Scientist: The target is a bacterial DUF4397 domain-containing protein, or possibly one domain of it, and the binder is a nanobody.

Target sequence: MSNAASQFAFQPLGPTAYFVANAAPPTPLQVIVNEITQGYGQYRIVNNSQYTVFLGVGATATQATARAAVIVAGTAQNTIVLVPGAVEILRLSNNAFFTGLASSPADVYITPGQGL

Starting nanobody: QVQLVESGGGLVQAGGSLRLACIASGRTSSIKVMAWFRQAPGKEREFVAAILWASGRTYYGESVKGRFTISRDNAKNTVYLQMNRLKPEDTAVYFCAAAEKFILDLSDPSKWDFWGQGTQVTVSS

Modelled complex:
Amino acid sequence: MSNAASQFAFQPLGPTAYFVANAAPPTPLQVIVNEITQGYGQYRIVNNSQYTVFLGVGATATQATARAAVIVAGTAQNTIVLVPGAVEILRLSNNAFFTGLASSPADVYITPGQGL
Amino acid sequence: QVQLVESGGGLVQAGGSLRLACIASGRTSSIKVMAWFRQAPGKEREFVAAILWASGRTYYGESVKGRFTISRDNAKNTVYLQMNRLKPEDTAVYFCAAAEKFILDLSDPSKWDFWGQGTQVTVSS
Repeated sequence: MSNAASQFAFQPLGPTAYFVANAAPPTPLQVIVNEITQGYGQYRIVNNSQYTVFLGVGATATQATARAAVIVAGTAQNTIVLVPGAVEILRLSNNAFFTGLASSPADVYITPGQGL
Repeated sequence: QVQLVESGGGLVQAGGSLRLACIASGRTSSIKVMAWFRQAPGKEREFVAAILWASGRTYYGESVKGRFTISRDNAKNTVYLQMNRLKPEDTAVYFCAAAEKFILDLSDPSKWDFWGQGTQVTVSS
């Protein structure tokens, strides 16, 4: 879906990576945007499941695991919530690690890119 | 299909400690998260602590952080709440809760599937 004329569309820059979010977050997956020139990359993230994914993203595997978490009201949390079928394009660390918490196995696809 | 039974409540002086236990029975393999809530007279149920069943990750309400510790004994299907440095403000009925799916906001009592009957904790001045 295109934005206003002053913005560019997302351009995929590498193969789609894949992991399964689960009741214990799996070992974090690192997804690298081809060139490290700015410290941030863009990632198209798809929750291809019928379950909510509490996505953990970090500059390290330990950080990503810690962020694959639920929330408590009044407490700051760094989880990214992906509803079933969510498609999100996020600007994250260009060497980002990904994992996820879900009540049942939930397929998550991540395409590195740029342009937004 | 899941039953929760709390124990360990009682009367304790301020500054003291108490350990609550919650034993889960029935279809316990379906449980994803367990928690403690409390309710003082005239107040709404307040989130105290939770533990994710598979990972063991813990979460605490702000008012108890640093004083209370939630833990789990996998072999006994039991969740504990260790309450240290108790204050009169901790006086409440403490409830064990469980859910079969992760809850986005653990503090929302309406999202929990199973509840125990509660155990009274009274902290005297």

Numbering is sequential along each chain, with no antibody scheme. What is the site like?

Colleague: It is largely nonpolar, formed by the target's stretch from T65 to A73, the loop around A23, F54, V81, and L101 to S103. All structures and binding outcomes here come from computation, not measurement. Each mutant is compared with the parent, the best design so far.

Scientist: Take R to S at position 57 with D to T at 105. The binder's R57, in CDR2, and D105, in CDR3, touch the target's A66 and A73 respectively, hydrogen-bonding to their backbones.

Colleague: The pair is predicted to be deleterious, and we keep the parent. No reliable pose emerges. Losing either hydrogen bond could be responsible.

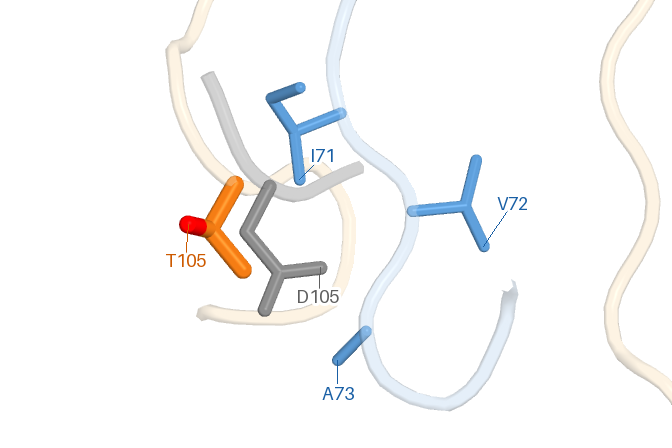
D105T near the target's I71, V72 and A73, with the old side chain gray, the new one orange and target residues blue. In every panel, a dashed line is a polar contact in that particular model; the description keeps to bonds found in a majority of the models.

Scientist: What about R to K at 57 alone, keeping a positive charge by the target's A66?

Colleague: Predicted affinity falls, and the pose is uncertain. Charge seems insufficient: arginine's flat guanidinium may reach backbone carbonyls in ways lysine cannot.

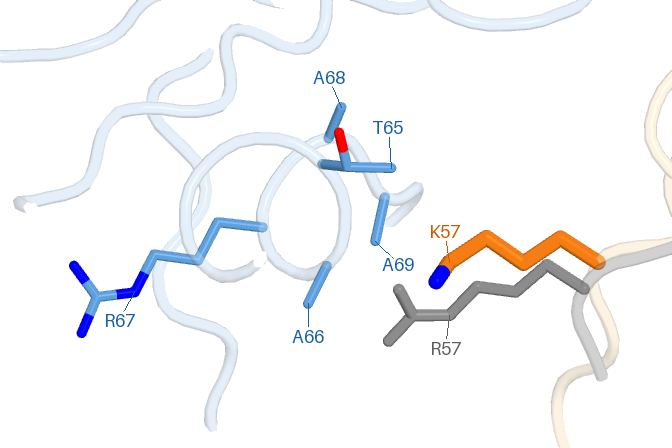
R57K beside the target's T65 to A69.

Scientist: And R to S at 57 with D to S at 105, changing the contacts with the target's A66 and A73?

Colleague: This is expected to hurt, and gives no dependable pose. Serine may be too short at 57, and the pairing leaves the effect at 105 unknown.

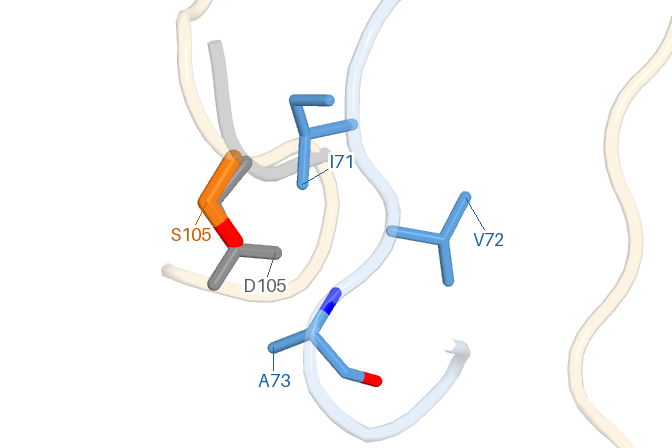
D105S near the target's I71, V72 and A73.

Scientist: L to M at 106? This CDR3 leucine lies against the target's V70 and V72 and shares a backbone hydrogen bond with I71.

Colleague: It comes out far behind in the prediction, with no trustworthy pose. A longer, unbranched side chain may fit poorly beside that backbone pairing.

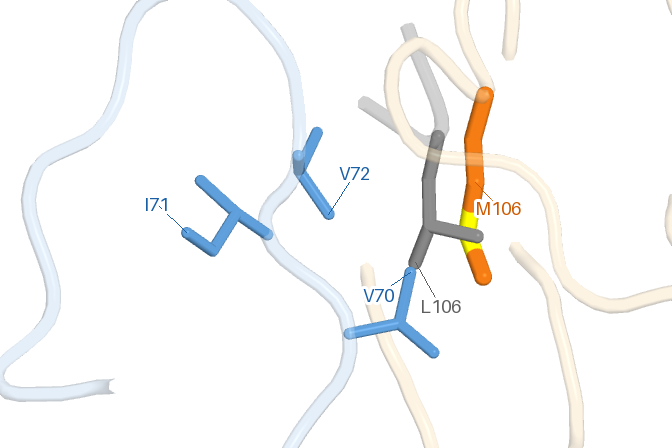
L106M by the target's V70, I71 and V72.

Scientist: Consider F to W at 102 with L to M at 104, both in CDR3. F102 contacts the target's A23, F54, L101, A102 and S103, with a backbone hydrogen bond to S103. L104 meets the target's F54, I71 and V81 and pairs with I71's backbone.

Colleague: Predicted affinity falls sharply, and the binder cannot be placed reliably. Tryptophan may be too bulky or methionine too flexible; their effects can't be separated.

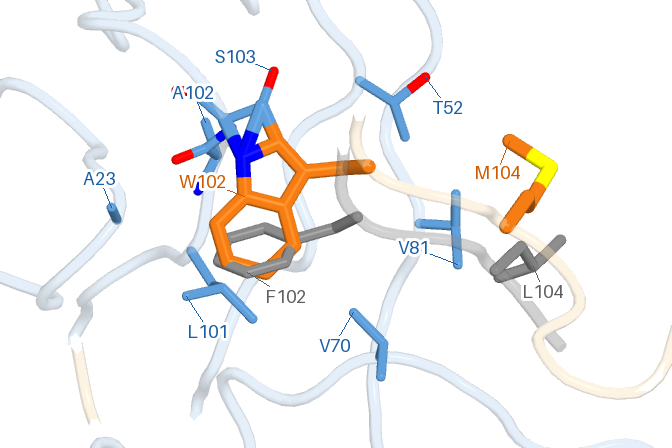
F102W and L104M among the target's A23, T52, V70, V81 and L101 to S103.

Scientist: F to S at 102 by itself, replacing the ring against the target's F54 and L101?

Colleague: That is predicted to be strongly deleterious. The pose is unresolved, but a small polar group would probably leave this hydrophobic pocket unfilled.

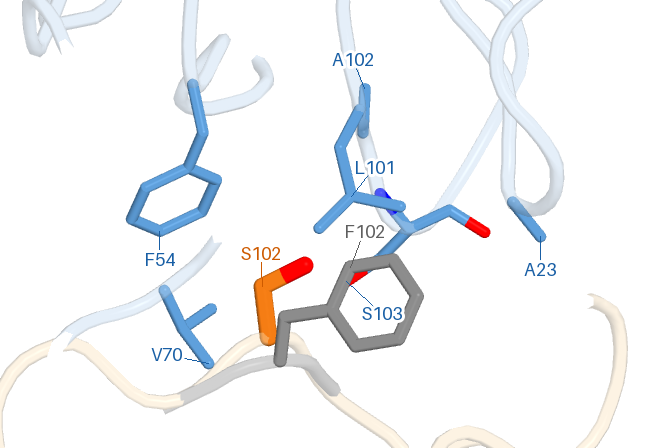
F102S laid onto the parent's pose, near the target's A23, F54, V70 and L101 to S103.

Scientist: L to F at 52 with K to R at 101? The binder's L52, in CDR2, rests on the target's L101, while its own K101, in CDR3, grazes the target's S103.

Colleague: Together they are expected to hurt badly, and no convincing pose results. Either larger side chain might crowd the interface.

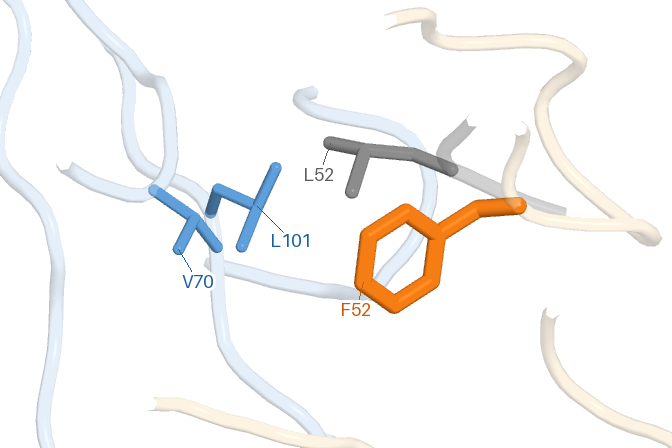
L52F near the target's V70 and L101.

Scientist: Y to P at 59 with F to Y at 102? Y59, in CDR2, covers the target's A69, V70 and V72 and hydrogen-bonds to V70's backbone. F102 sits by the target's F54.

Colleague: The mutant is predicted to weaken binding greatly and lacks a settled pose. Proline removes a ring and its hydroxyl and may distort the strand, while tyrosine brings polarity into a nonpolar pocket. Either could account for it.

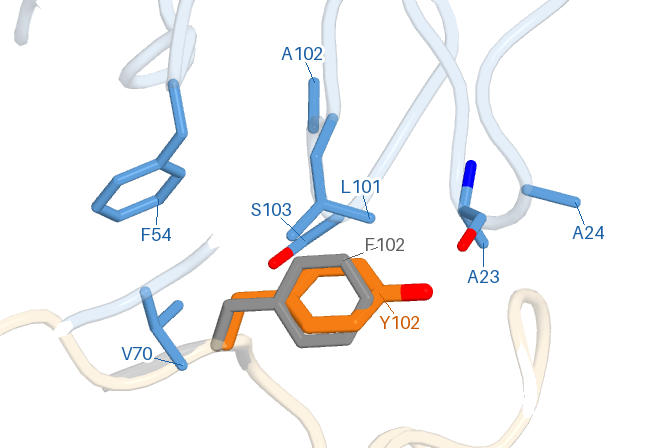
F102Y laid onto the parent's pose, near the target's A23, A24, F54, V70 and L101 to S103.

Scientist: S to Y at 55 with L to I at 104? S55, in CDR2, only brushes the target's A23, and L104 lies against the target's F54, I71 and V81.

Colleague: Predicted affinity rises, and this becomes the parent. Y55 spreads over the target's A24, P25 and L101. I104 now touches the target's T52 and retains the backbone bond to I71. The binder's L52 and R57 pick up the target's V70 and A69 respectively, while its A54 leaves A23. Burying more nonpolar surface under tyrosine is a plausible reason, but neither substitution can be credited alone.

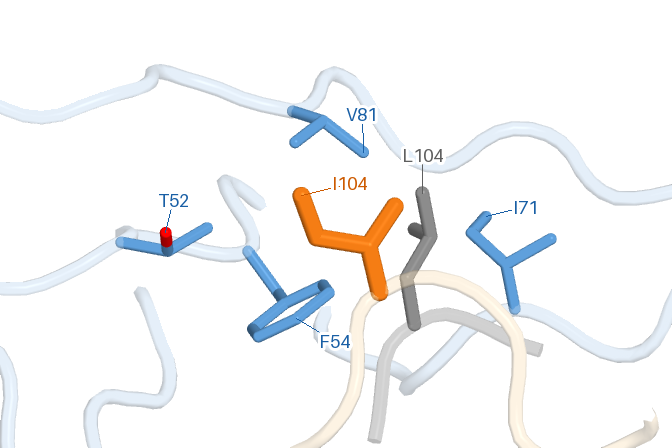
L104I among the target's T52, F54, I71 and V81.

Scientist: K to G at the binder's 101, where lysine hardly reaches the target's S103?

Colleague: It is predicted to be beneficial and is carried forward. Glycine makes just as little contact, Y59 loses the target's A69, and F102 loses its backbone bond to the target's S103. The contacts don't explain the gain.

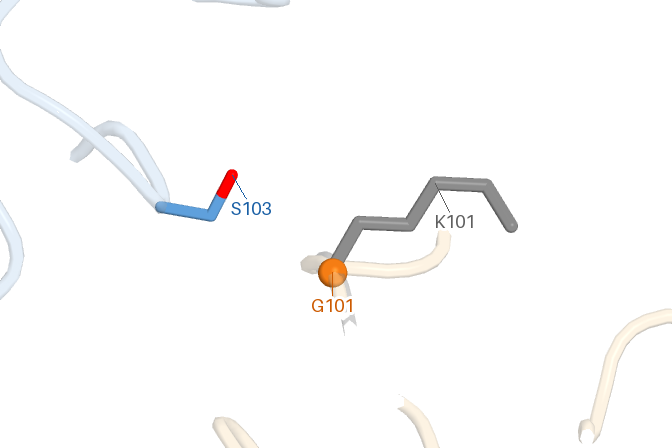
K101G next to the target's S103.

Scientist: F to M at 102? In this parent the ring touches the target's A23, F54, V70 and L101 to S103.

Colleague: Predicted affinity falls steeply, with no credible pose. Being hydrophobic seems not to be enough; a flexible chain probably cannot replace the broad, rigid ring.

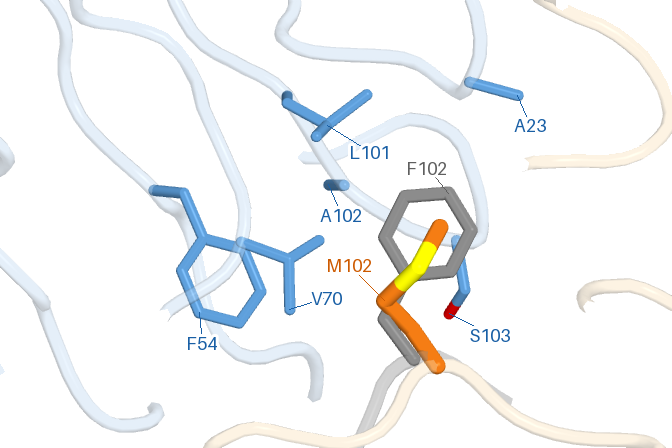
F102M near the target's A23, F54, V70 and L101 to S103.

Scientist: Y to E at 59, where tyrosine contacts the target's V70 and V72 and bonds to V70's backbone?

Colleague: It is predicted to be highly deleterious, and the pose is in doubt. Glutamate likely gives up the ring's packing and puts a charge against valines.

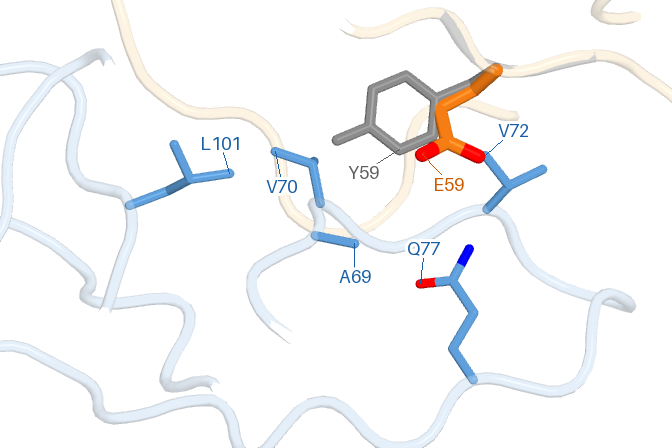
Y59E laid onto the parent's pose, near the target's A69, V70, V72, Q77 and L101.

Scientist: L to V at 106, the leucine over the target's V70 and V72?

Colleague: This comes out ahead in the prediction and becomes the parent. V106 loses the target's V72 but keeps V70 and the backbone bond to I71. R57 gains a hydrogen bond to the target's T65 backbone, Y59 regains A69, and L52 shifts from the target's V70 to L101. Compact, beta-branched valine may suit the strand-like pairing, which would also fit the methionine result.

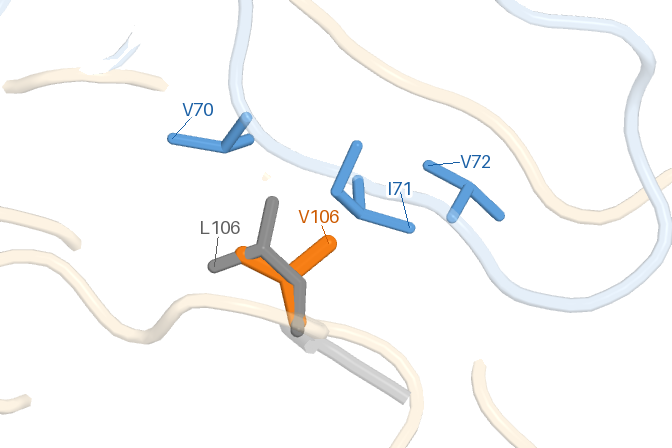
L106V by the target's V70, I71 and V72.

Scientist: S to D at 107? This CDR3 serine skims the target's I71, V72 and A73.

Colleague: That is predicted to weaken binding substantially. D107 touches the target's A73 and bonds to its backbone, and V106 reaches V72. However, D105 loses both its contacts with A73, and the binder's K32, in CDR1, loses its bond to the target's S103. The two nearby aspartates may repel each other and compete for one partner.

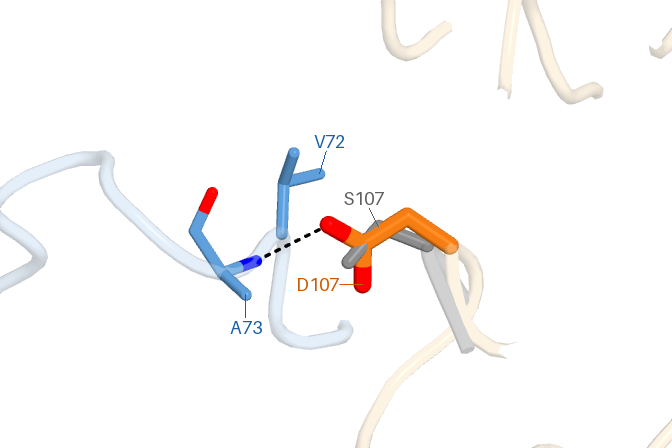
S107D beside the target's V72 and A73.

Scientist: F to I at 102, in the pocket of the target's A23, F54 and L101 to S103?

Colleague: It is expected to hurt a great deal. I102 keeps most of those neighbours and makes a backbone bond to the target's S103, but loses A102. K32 loses its bond to S103, and R57 lets go of the target's A68 and A69. Isoleucine probably underfills the pocket.

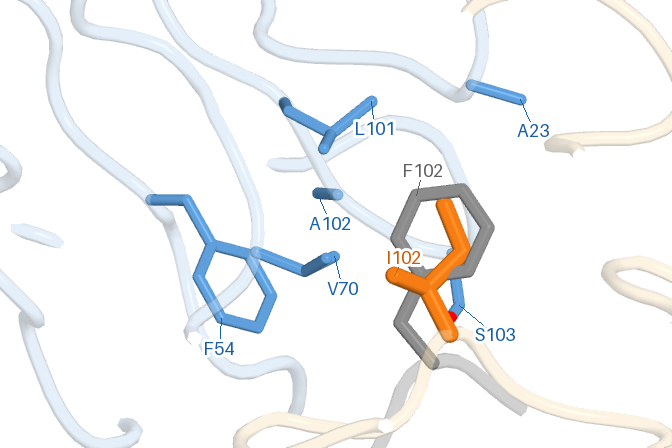
F102I near the target's A23, F54, V70 and L101 to S103.

Scientist: Which design is best overall?

Colleague: The one carrying S to Y at 55, K to G at 101, L to I at 104 and L to V at 106. It comes out far ahead of the start in the prediction, with a confidently modelled interface.

Its sequence: QVQLVESGGGLVQAGGSLRLACIASGRTSSIKVMAWFRQAPGKEREFVAAILWAYGRTYYGESVKGRFTISRDNAKNTVYLQMNRLKPEDTAVYFCAAAEGFIIDVSDPSKWDFWGQGTQVTVSS

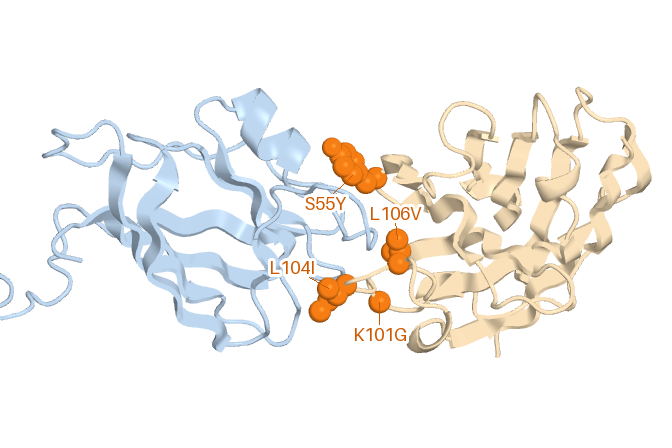
The final complex, with the target pale blue, the binder pale orange and side chains that differ from the start as orange spheres.

Scientist: So what does this target want from a binder?

Colleague: The predictions favor phenylalanine at 102, in the pocket by the target's F54 and L101, and branched hydrophobic residues at 104 and 106, whose backbones pair with the target's I71. In CDR2 they favor arginine at 57 for the target's backbone around A66 and tyrosine at 59 over V70 and V72. Tyrosine at 55, against the target's P25, is supported only together with isoleucine at 104. The binder's K32, F47, L52 and D105 complete the modelled interface, and glycine is preferred to lysine at its position 101. The predictions argue against smaller or nonaromatic residues at 102, lysine at 57, methionine at 106, and acidic side chains at 59 or 107.